Designing a minibinder for a Rieske protein

The target is a Rieske (2Fe-2S) protein from Actinomycetota, possibly a single domain of it. Its binding site spans strands and loops, with hydrophobic patches beside charged side chains.

Target sequence: MRATQREARLPLSQAPDEGVVRHVEVGGRRVGLYRVDGELHALADRCPHRGAPLCSGRIATPVEVRAGSLELGTRASIVRCPWHKWEFEIASGRCLVDPKLRARTYAVRVDGDEIVVSLDH

Starting 87-residue binder: GKFSKEELEKIRKVGFDLLGKFYTRELKNEYRFKSEKEYDREFEIGLKELIRLLNRKAEEYIKTGKPADEIAEEAVKEFVRERKRNQ

Folding the sequences together gives this model.
């Protein structure tokens, strides 16, 4: 991995599989790199609720609202904070428990055979 | 249908908020010798039962008119009680 104060670069071969977080450091900040629905996403390792290490949380299926009931979803699209179990969408950082709360995301792109994670958000 | 989407969203939100407060209190004050990883595993194992309890209590709301926040509170209290009994 090559890193500067504003971005880190990793080989594309080190991209995480679905259901696996890859921890990276970008400009001294801890970041979790994820794959959801084939797309790469990056979250800050800080839960906006109380500052927990969010990217140490389990990648899980959300508790979804369906017609008439609550159900477990079928896709591992959220991370569940290790302290309070609040659910955050990996792709957007949105909290499913409190929609006004959002985990910080970072831009992720593929540049040739490298993944680039950027603090430019 | 039985409950509106908005009512179910409120039940979910209140239930998770109360559960989050329980884990914070239990981890910091009551369960010092158990790791955060151990409690995370226990939560994941019991999540299907939590969903069942929330849905069952929501059915009681239709029959009794109980508010969504009371429904979620009762479900979380029962969930916590069951987890403590199994420890």
């Amino acid at each position: 991995m090559r890193a500067t104060q504003r971005e880190a670069r990793l080989p594309l071969s080190q991209a995480p599989d679905e259901g696996v977080v890859r921890h990276v450091e970008v400009g001294g900040r801890r970041v979790g790199l994820y794959r959801v629905d084939g797309e790469l996403h990056a979250l800050a390792d800080r839960c906006p609720h109380r500052g927990a290490p969010l990217c140490s949380g389990r990648i899980a299926t959300p508790v979804e609202v369906r017609a008439g009931s609550l159900e477990l979803g079928t896709r591992a699209s959220i991370v569940r904070c290790p302290w309070h179990k609040w659910e955050f969408e990996i792709a957007s950082g949105r909290c499913l428990v409190d929609p006004k709360l959002r985990a910080r995301t970072y831009a992720v792109r593929v540049d040739g055979d490298e993944i680039v994670v950027s603090l430019d958000h | 249908g039985k409950f509106s989407k908005e009512e179910l969203e409120k039940i979910r939100k209140v239930g998770f908020d109360l559960l989050g407060k329980f884990y914070t209190r239990e981890l910091k004050n009551e369960y010092r010798f158990k790791s955060e990883k151990e409690y995370d595993r226990e939560f994941e194992i019991g999540l299907k039962e939590l969903i069942r309890l929330l849905n069952r209590k929501a059915e009681e709301y239709i029959k009794t008119g109980k508010p969504a926040d009371e429904i979620a509170e009762e479900a979380v209290k029962e969930f916590v009680r069951e987890r403590k009994r199994n420890q």

All structures and binding outcomes here are computed, not measured. The binder meets the site with helices 1 and 2. Each mutant changes the binder and is compared with the parent sequence, the best design so far.

Q: How do p.Leu8Tyr in helix 1 and p.Glu44Ile in helix 2 affect the starting design?

A: Predicted binding is reduced. Tyr8 keeps leucine's packing against target Val65, Gly68, Ser69 and Leu70 and adds a hydrogen bond to the Gly68 backbone. Uncharged Ile44, however, forfeits the salt bridges to target Arg58 and Arg80, a likely cost.

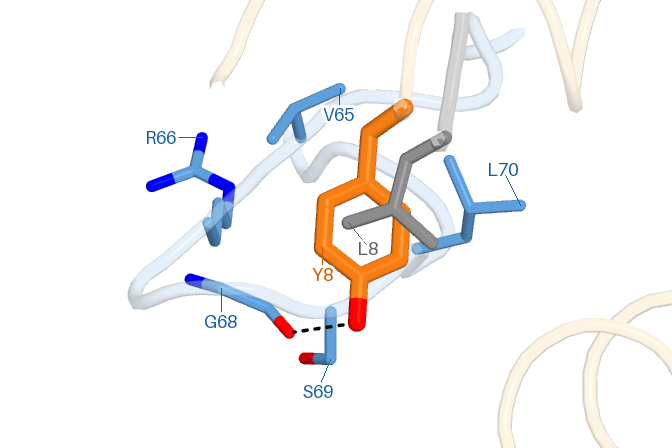
Binder p.Leu8Tyr near target Val65 and Gly68 to Leu70, with the old side chain gray, the new orange and target residues blue. The close-ups each come from a single predicted structure, whose polar contacts are dashed; a bond that most other predictions lack is treated as absent in the text.

Q: What follows from p.Lys5Arg and p.Gly20Gln, both in helix 1?

A: Predicted binding is improved, and both join the parent sequence. Lys5 only grazed target Val65, and Gly20 target His84. Arg5 packs against Val65 and hydrogen-bonds to its backbone, while Gln20 bonds to the His84 backbone and rests on target Trp86. Either polar side chain could account for the gain.

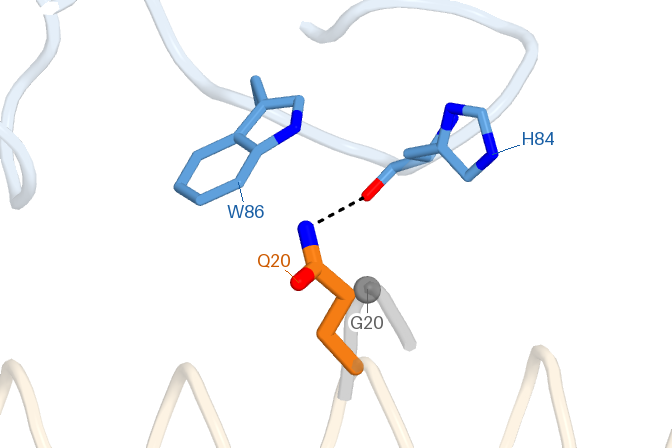
Binder p.Gly20Gln near target His84 and Trp86.

Q: How does p.Leu8Ala fare with p.Phe43Tyr in helix 2?

A: The mutant ranks worse. Of leucine's partners, Ala8 reaches only target Val65, suggesting it underfills the patch. Tyr43 lies against target Arg80 and Lys85, as phenylalanine did.

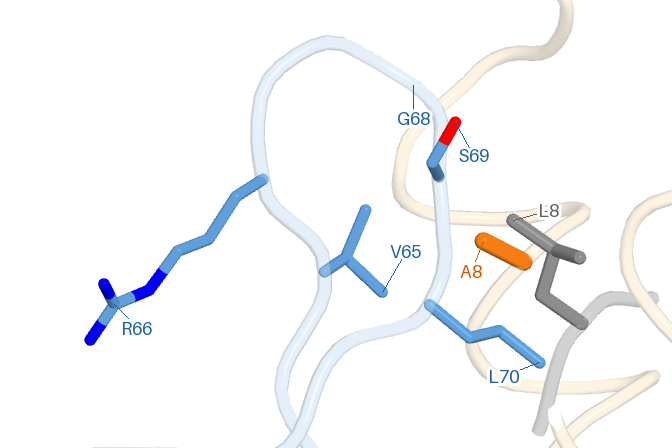
Binder p.Leu8Ala near target Val65 and Gly68 to Leu70.

Q: What happens with p.Arg5Ile and p.Leu8Ile?

A: This pair scores below the parent sequence. Ile5 cannot make arginine's hydrogen bond and loses hold of target Val65. Ile8, branched closer to the backbone than leucine, drops target Ser69 but keeps the other contacts.

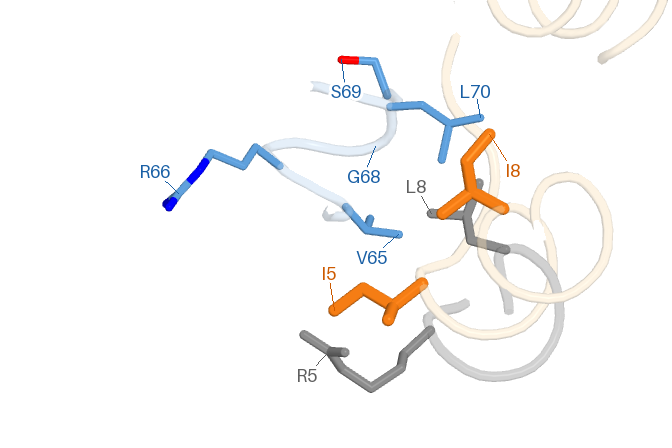
Binder p.Arg5Ile and p.Leu8Ile near target Val65 and Gly68 to Leu70.

Q: What is the effect of p.Glu9Asp in helix 1 with p.Phe43Asn?

A: Predicted binding is greatly reduced, and the mutant cannot be placed reliably. In the parent sequence, Glu9 touches target Val65 and Phe43 lies against target Arg80 and Lys85. Both replacements are smaller and may remove useful packing.

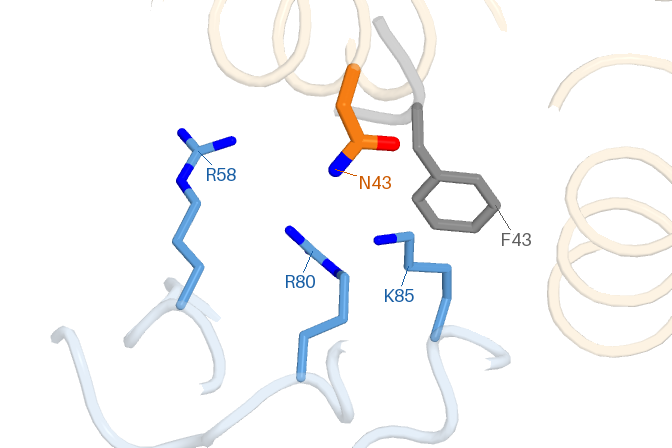
Binder p.Phe43Asn near target Arg58, Arg80 and Lys85.

Q: Where does p.Leu8Arg with p.Asp40Arg in helix 2 rank?

A: It ranks far worse, with no dependable binding geometry. Plausibly, Arg8 brings charge to the patch leucine covered, while Arg40 replaces a salt bridge to target Lys85 with repulsion.

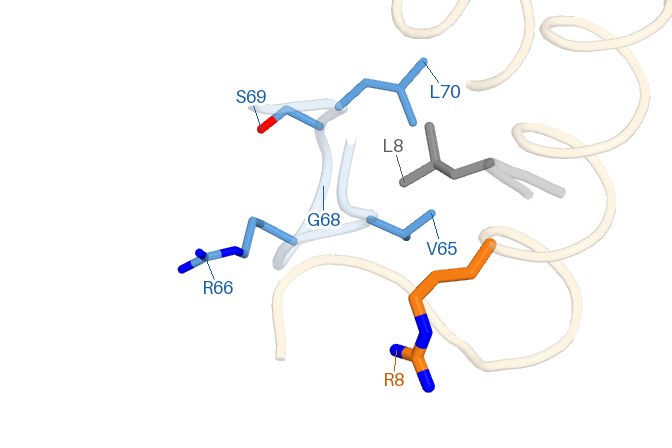
Binder p.Leu8Arg, laid onto the earlier design's pose, near target Val65 and Gly68 to Leu70.

Q: What do p.Glu9Arg and p.Asp40Asn do together?

A: They score far below the parent sequence. Position 9 moves from target Val65 to Pro99. Asn40 touches target Arg58 but loses the salt bridge to Lys85, hinting that this basic patch needs a negative charge. Binder Gln20 also slips off target Trp86.

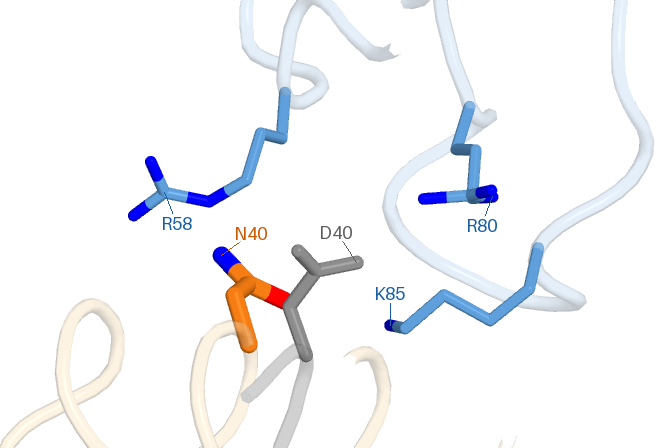
Binder p.Asp40Asn near target Arg58, Arg80 and Lys85.

Q: How do p.Arg12Ala in helix 1 and p.Tyr39His in helix 2 compare?

A: The mutant ranks better and becomes the parent sequence. Ala12 keeps arginine's contact with target Leu70 but gives up Val63. His39 packs against target Lys85 as tyrosine did and adds a hydrogen bond to it, while binder Glu36 gains one to target Trp83. These bonds may outweigh the lost packing, though neither mutation is tested alone.

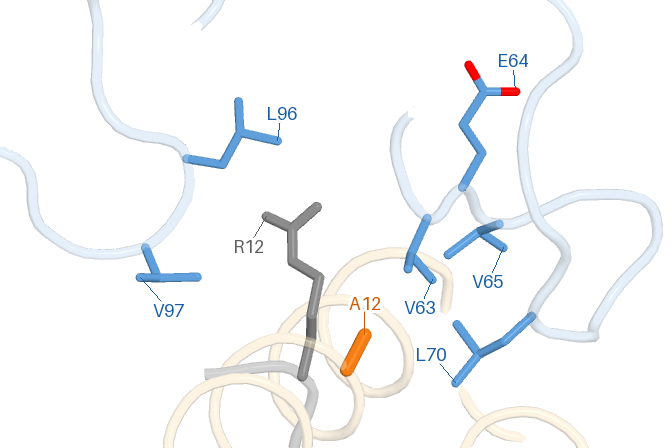
Binder p.Arg12Ala near target Val63, Val65, Leu70 and Val97.

Q: What comes of p.Phe43Tyr with p.Lys84Arg in helix 3?

A: Predicted binding is reduced. Binder position 84 has no lasting target contact either way, and Tyr43 keeps phenylalanine's partners, target Arg80 and Lys85. Binder Phe16 shifts from target Glu87 and Val97 to Val63, so the added hydroxyl may disturb the fit nearby.

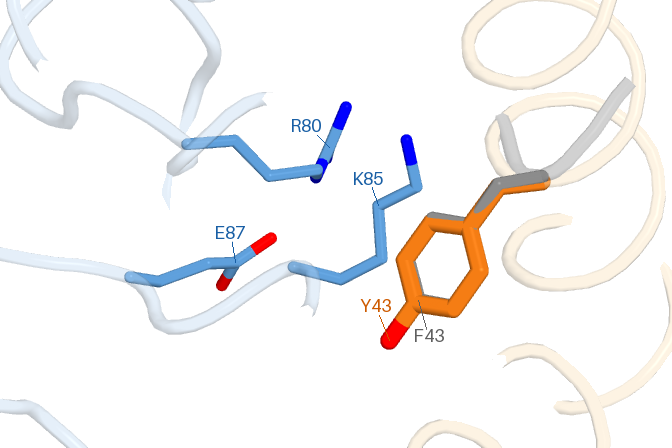
Binder p.Phe43Tyr near target Arg80, Lys85 and Glu87.

Q: How does p.Leu8Ile perform alongside p.Glu9Asn?

A: It ranks far worse. Ile8 retains target Val65, Gly68 and Leu70, and position 9 still only brushes Val65, so these contacts do not explain the drop. Elsewhere, hydrogen bonds vanish from binder Arg5 to target Val65 and from binder Glu36 to target Trp83.

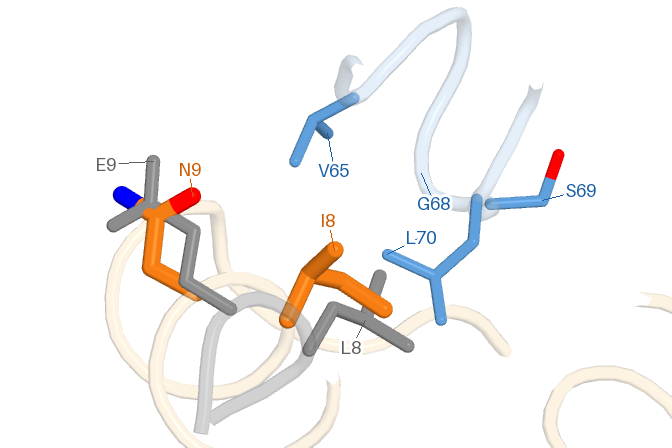
Binder p.Leu8Ile and p.Glu9Asn near target Val65 and Gly68 to Leu70.

Q: What results from p.Leu8Asn with p.Phe43Tyr?

A: Predicted binding is sharply reduced. Asn8 loses target Gly68 and sets a polar amide against Val65 and Leu70, probably a poor match. Binder Arg5 also lets go of Val65, while Tyr43 keeps the same partners as phenylalanine.

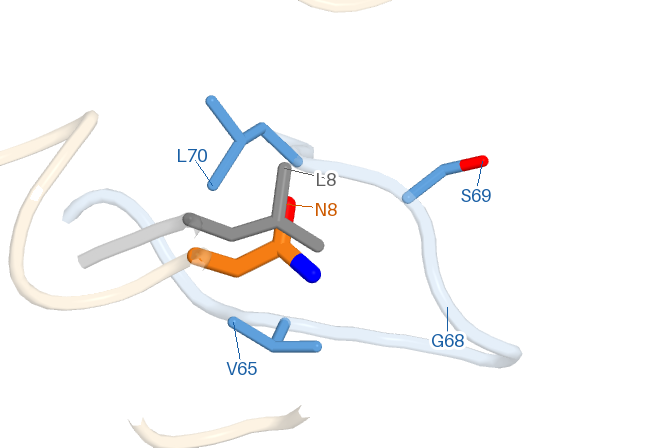
Binder p.Leu8Asn near target Val65 and Gly68 to Leu70.

Q: How do p.Gln20Gly and p.Asp40Glu change things?

A: The mutant scores far below the parent sequence. Gly20 surrenders the hydrogen bond to target His84 and the packing on Trp86. By now Asp40 forms salt bridges with target Arg58, Arg80 and Lys85; the longer Glu40 loses the Arg58 bridge. Both losses may contribute.

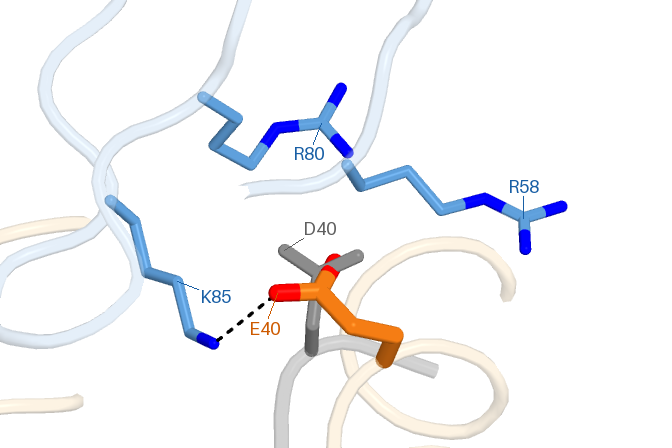
Binder p.Asp40Glu near target Arg58, Arg80 and Lys85.

Q: What about p.Gln20Tyr combined with p.Glu44Pro?

A: This mutant ranks far worse, and its position on the target is uncertain. Proline removes the charge that paired with target Arg80 and may distort helix 2. Bulky tyrosine may not fit glutamine's place by target His84 and Trp86.

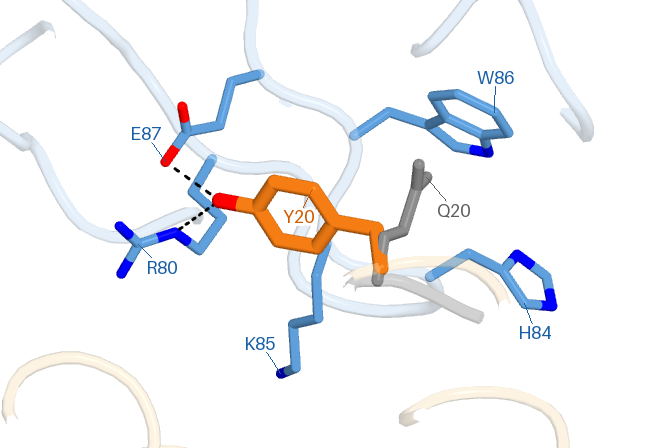
Binder p.Gln20Tyr near target His84, Lys85 and Trp86.

Q: What is the outcome of p.Gln20Met with p.Leu47Arg in helix 2?

A: Predicted binding is reduced. Met20 packs against target Lys85 and Trp86 but lacks glutamine's bond to His84. Arg47 trades leucine's packing on target Val63 for a hydrogen bond to the Thr61 backbone and a salt bridge to Glu87. It also approaches target Arg80, whose like charge may offset those gains.

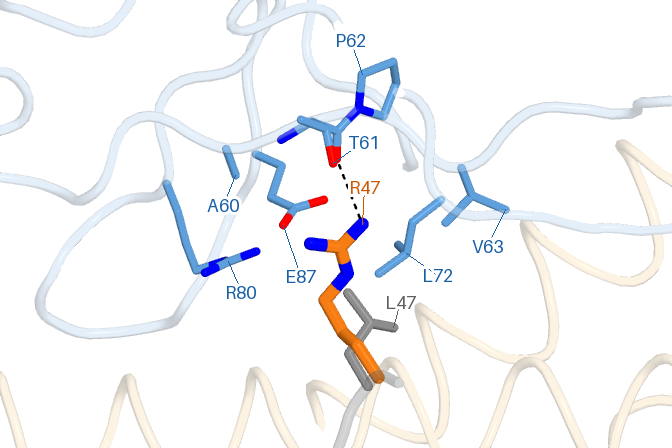
Binder p.Leu47Arg near target Thr61, Val63, Arg80 and Glu87.

Q: Where do p.Ile11Asn and p.Phe16Arg, both in helix 1, leave the design?

A: They score below the parent sequence. Asn11 loses a faint contact with target Leu70. Phe16 packed against target Glu87 and Val97; Arg16 instead pairs with Glu87, bonds to the Thr61 backbone and touches Leu96. It too nears target Arg80, suggesting that this spot is awkward for a positive charge.

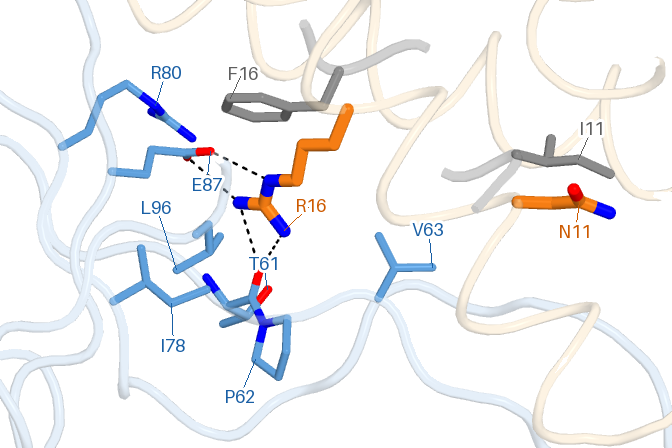
Binder p.Ile11Asn and p.Phe16Arg near target Thr61, Arg80, Glu87 and Leu96.

Q: What happens with p.Asp17Leu in helix 1 and p.Leu54Met in helix 2?

A: Predicted binding is improved, and both are kept. Asp17 had no stable target contact, whereas Leu17 packs against target Trp86 and Val97. Met54 touches target Leu70 just as leucine did. The new hydrophobic packing is the likelier explanation, though it is not tested separately.

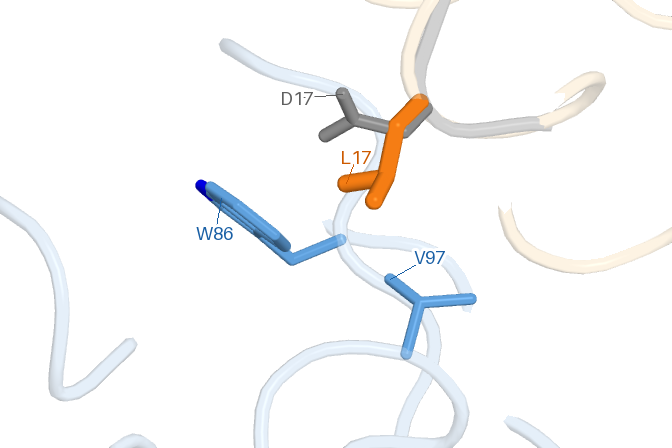
Binder p.Asp17Leu near target Trp86 and Val97.

That mutant is the overall best, carrying p.Lys5Arg, p.Arg12Ala, p.Asp17Leu, p.Gly20Gln, p.Tyr39His and p.Leu54Met. It ranks far better than the start, and its predicted interface is confident.

Final sequence: GKFSREELEKIAKVGFLLLQKFYTRELKNEYRFKSEKEHDREFEIGLKELIRLMNRKAEEYIKTGKPADEIAEEAVKEFVRERKRNQ

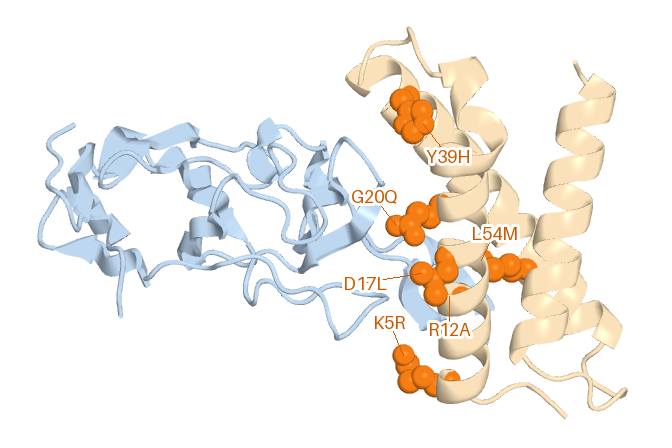
The final complex, with the target pale blue, the binder pale orange and side chains that differ from the start as orange spheres.

Because mutations come in pairs, preferences at single positions are inferences. The predictions favor hydrophobic cover for target Val63, Val65, Leu70 and Leu72, supplied by binder Leu8, Leu47, Ile51 and Met54, with a small alanine accepted at position 12. Around target Trp86 and Val97, they favor binder Leu17 beside Phe16.

For the basic patch of target Arg58, Arg80 and Lys85, they favor binder Asp40 and Glu44, with Phe43 for packing and His39 for a hydrogen bond. Binder Arg5 and Gln20 suit the backbone of target Val65 and His84, and binder Glu36 bonds to target Trp83.

In the binder, the predictions argue against removing the acids at positions 40 and 44, lengthening Asp40, placing arginine at 16 or 47, or replacing Leu8, Gln20 or Phe43, even with similar residues. Every mutant that replaces Glu9 also ranks far worse, although its sparse contacts do not explain why.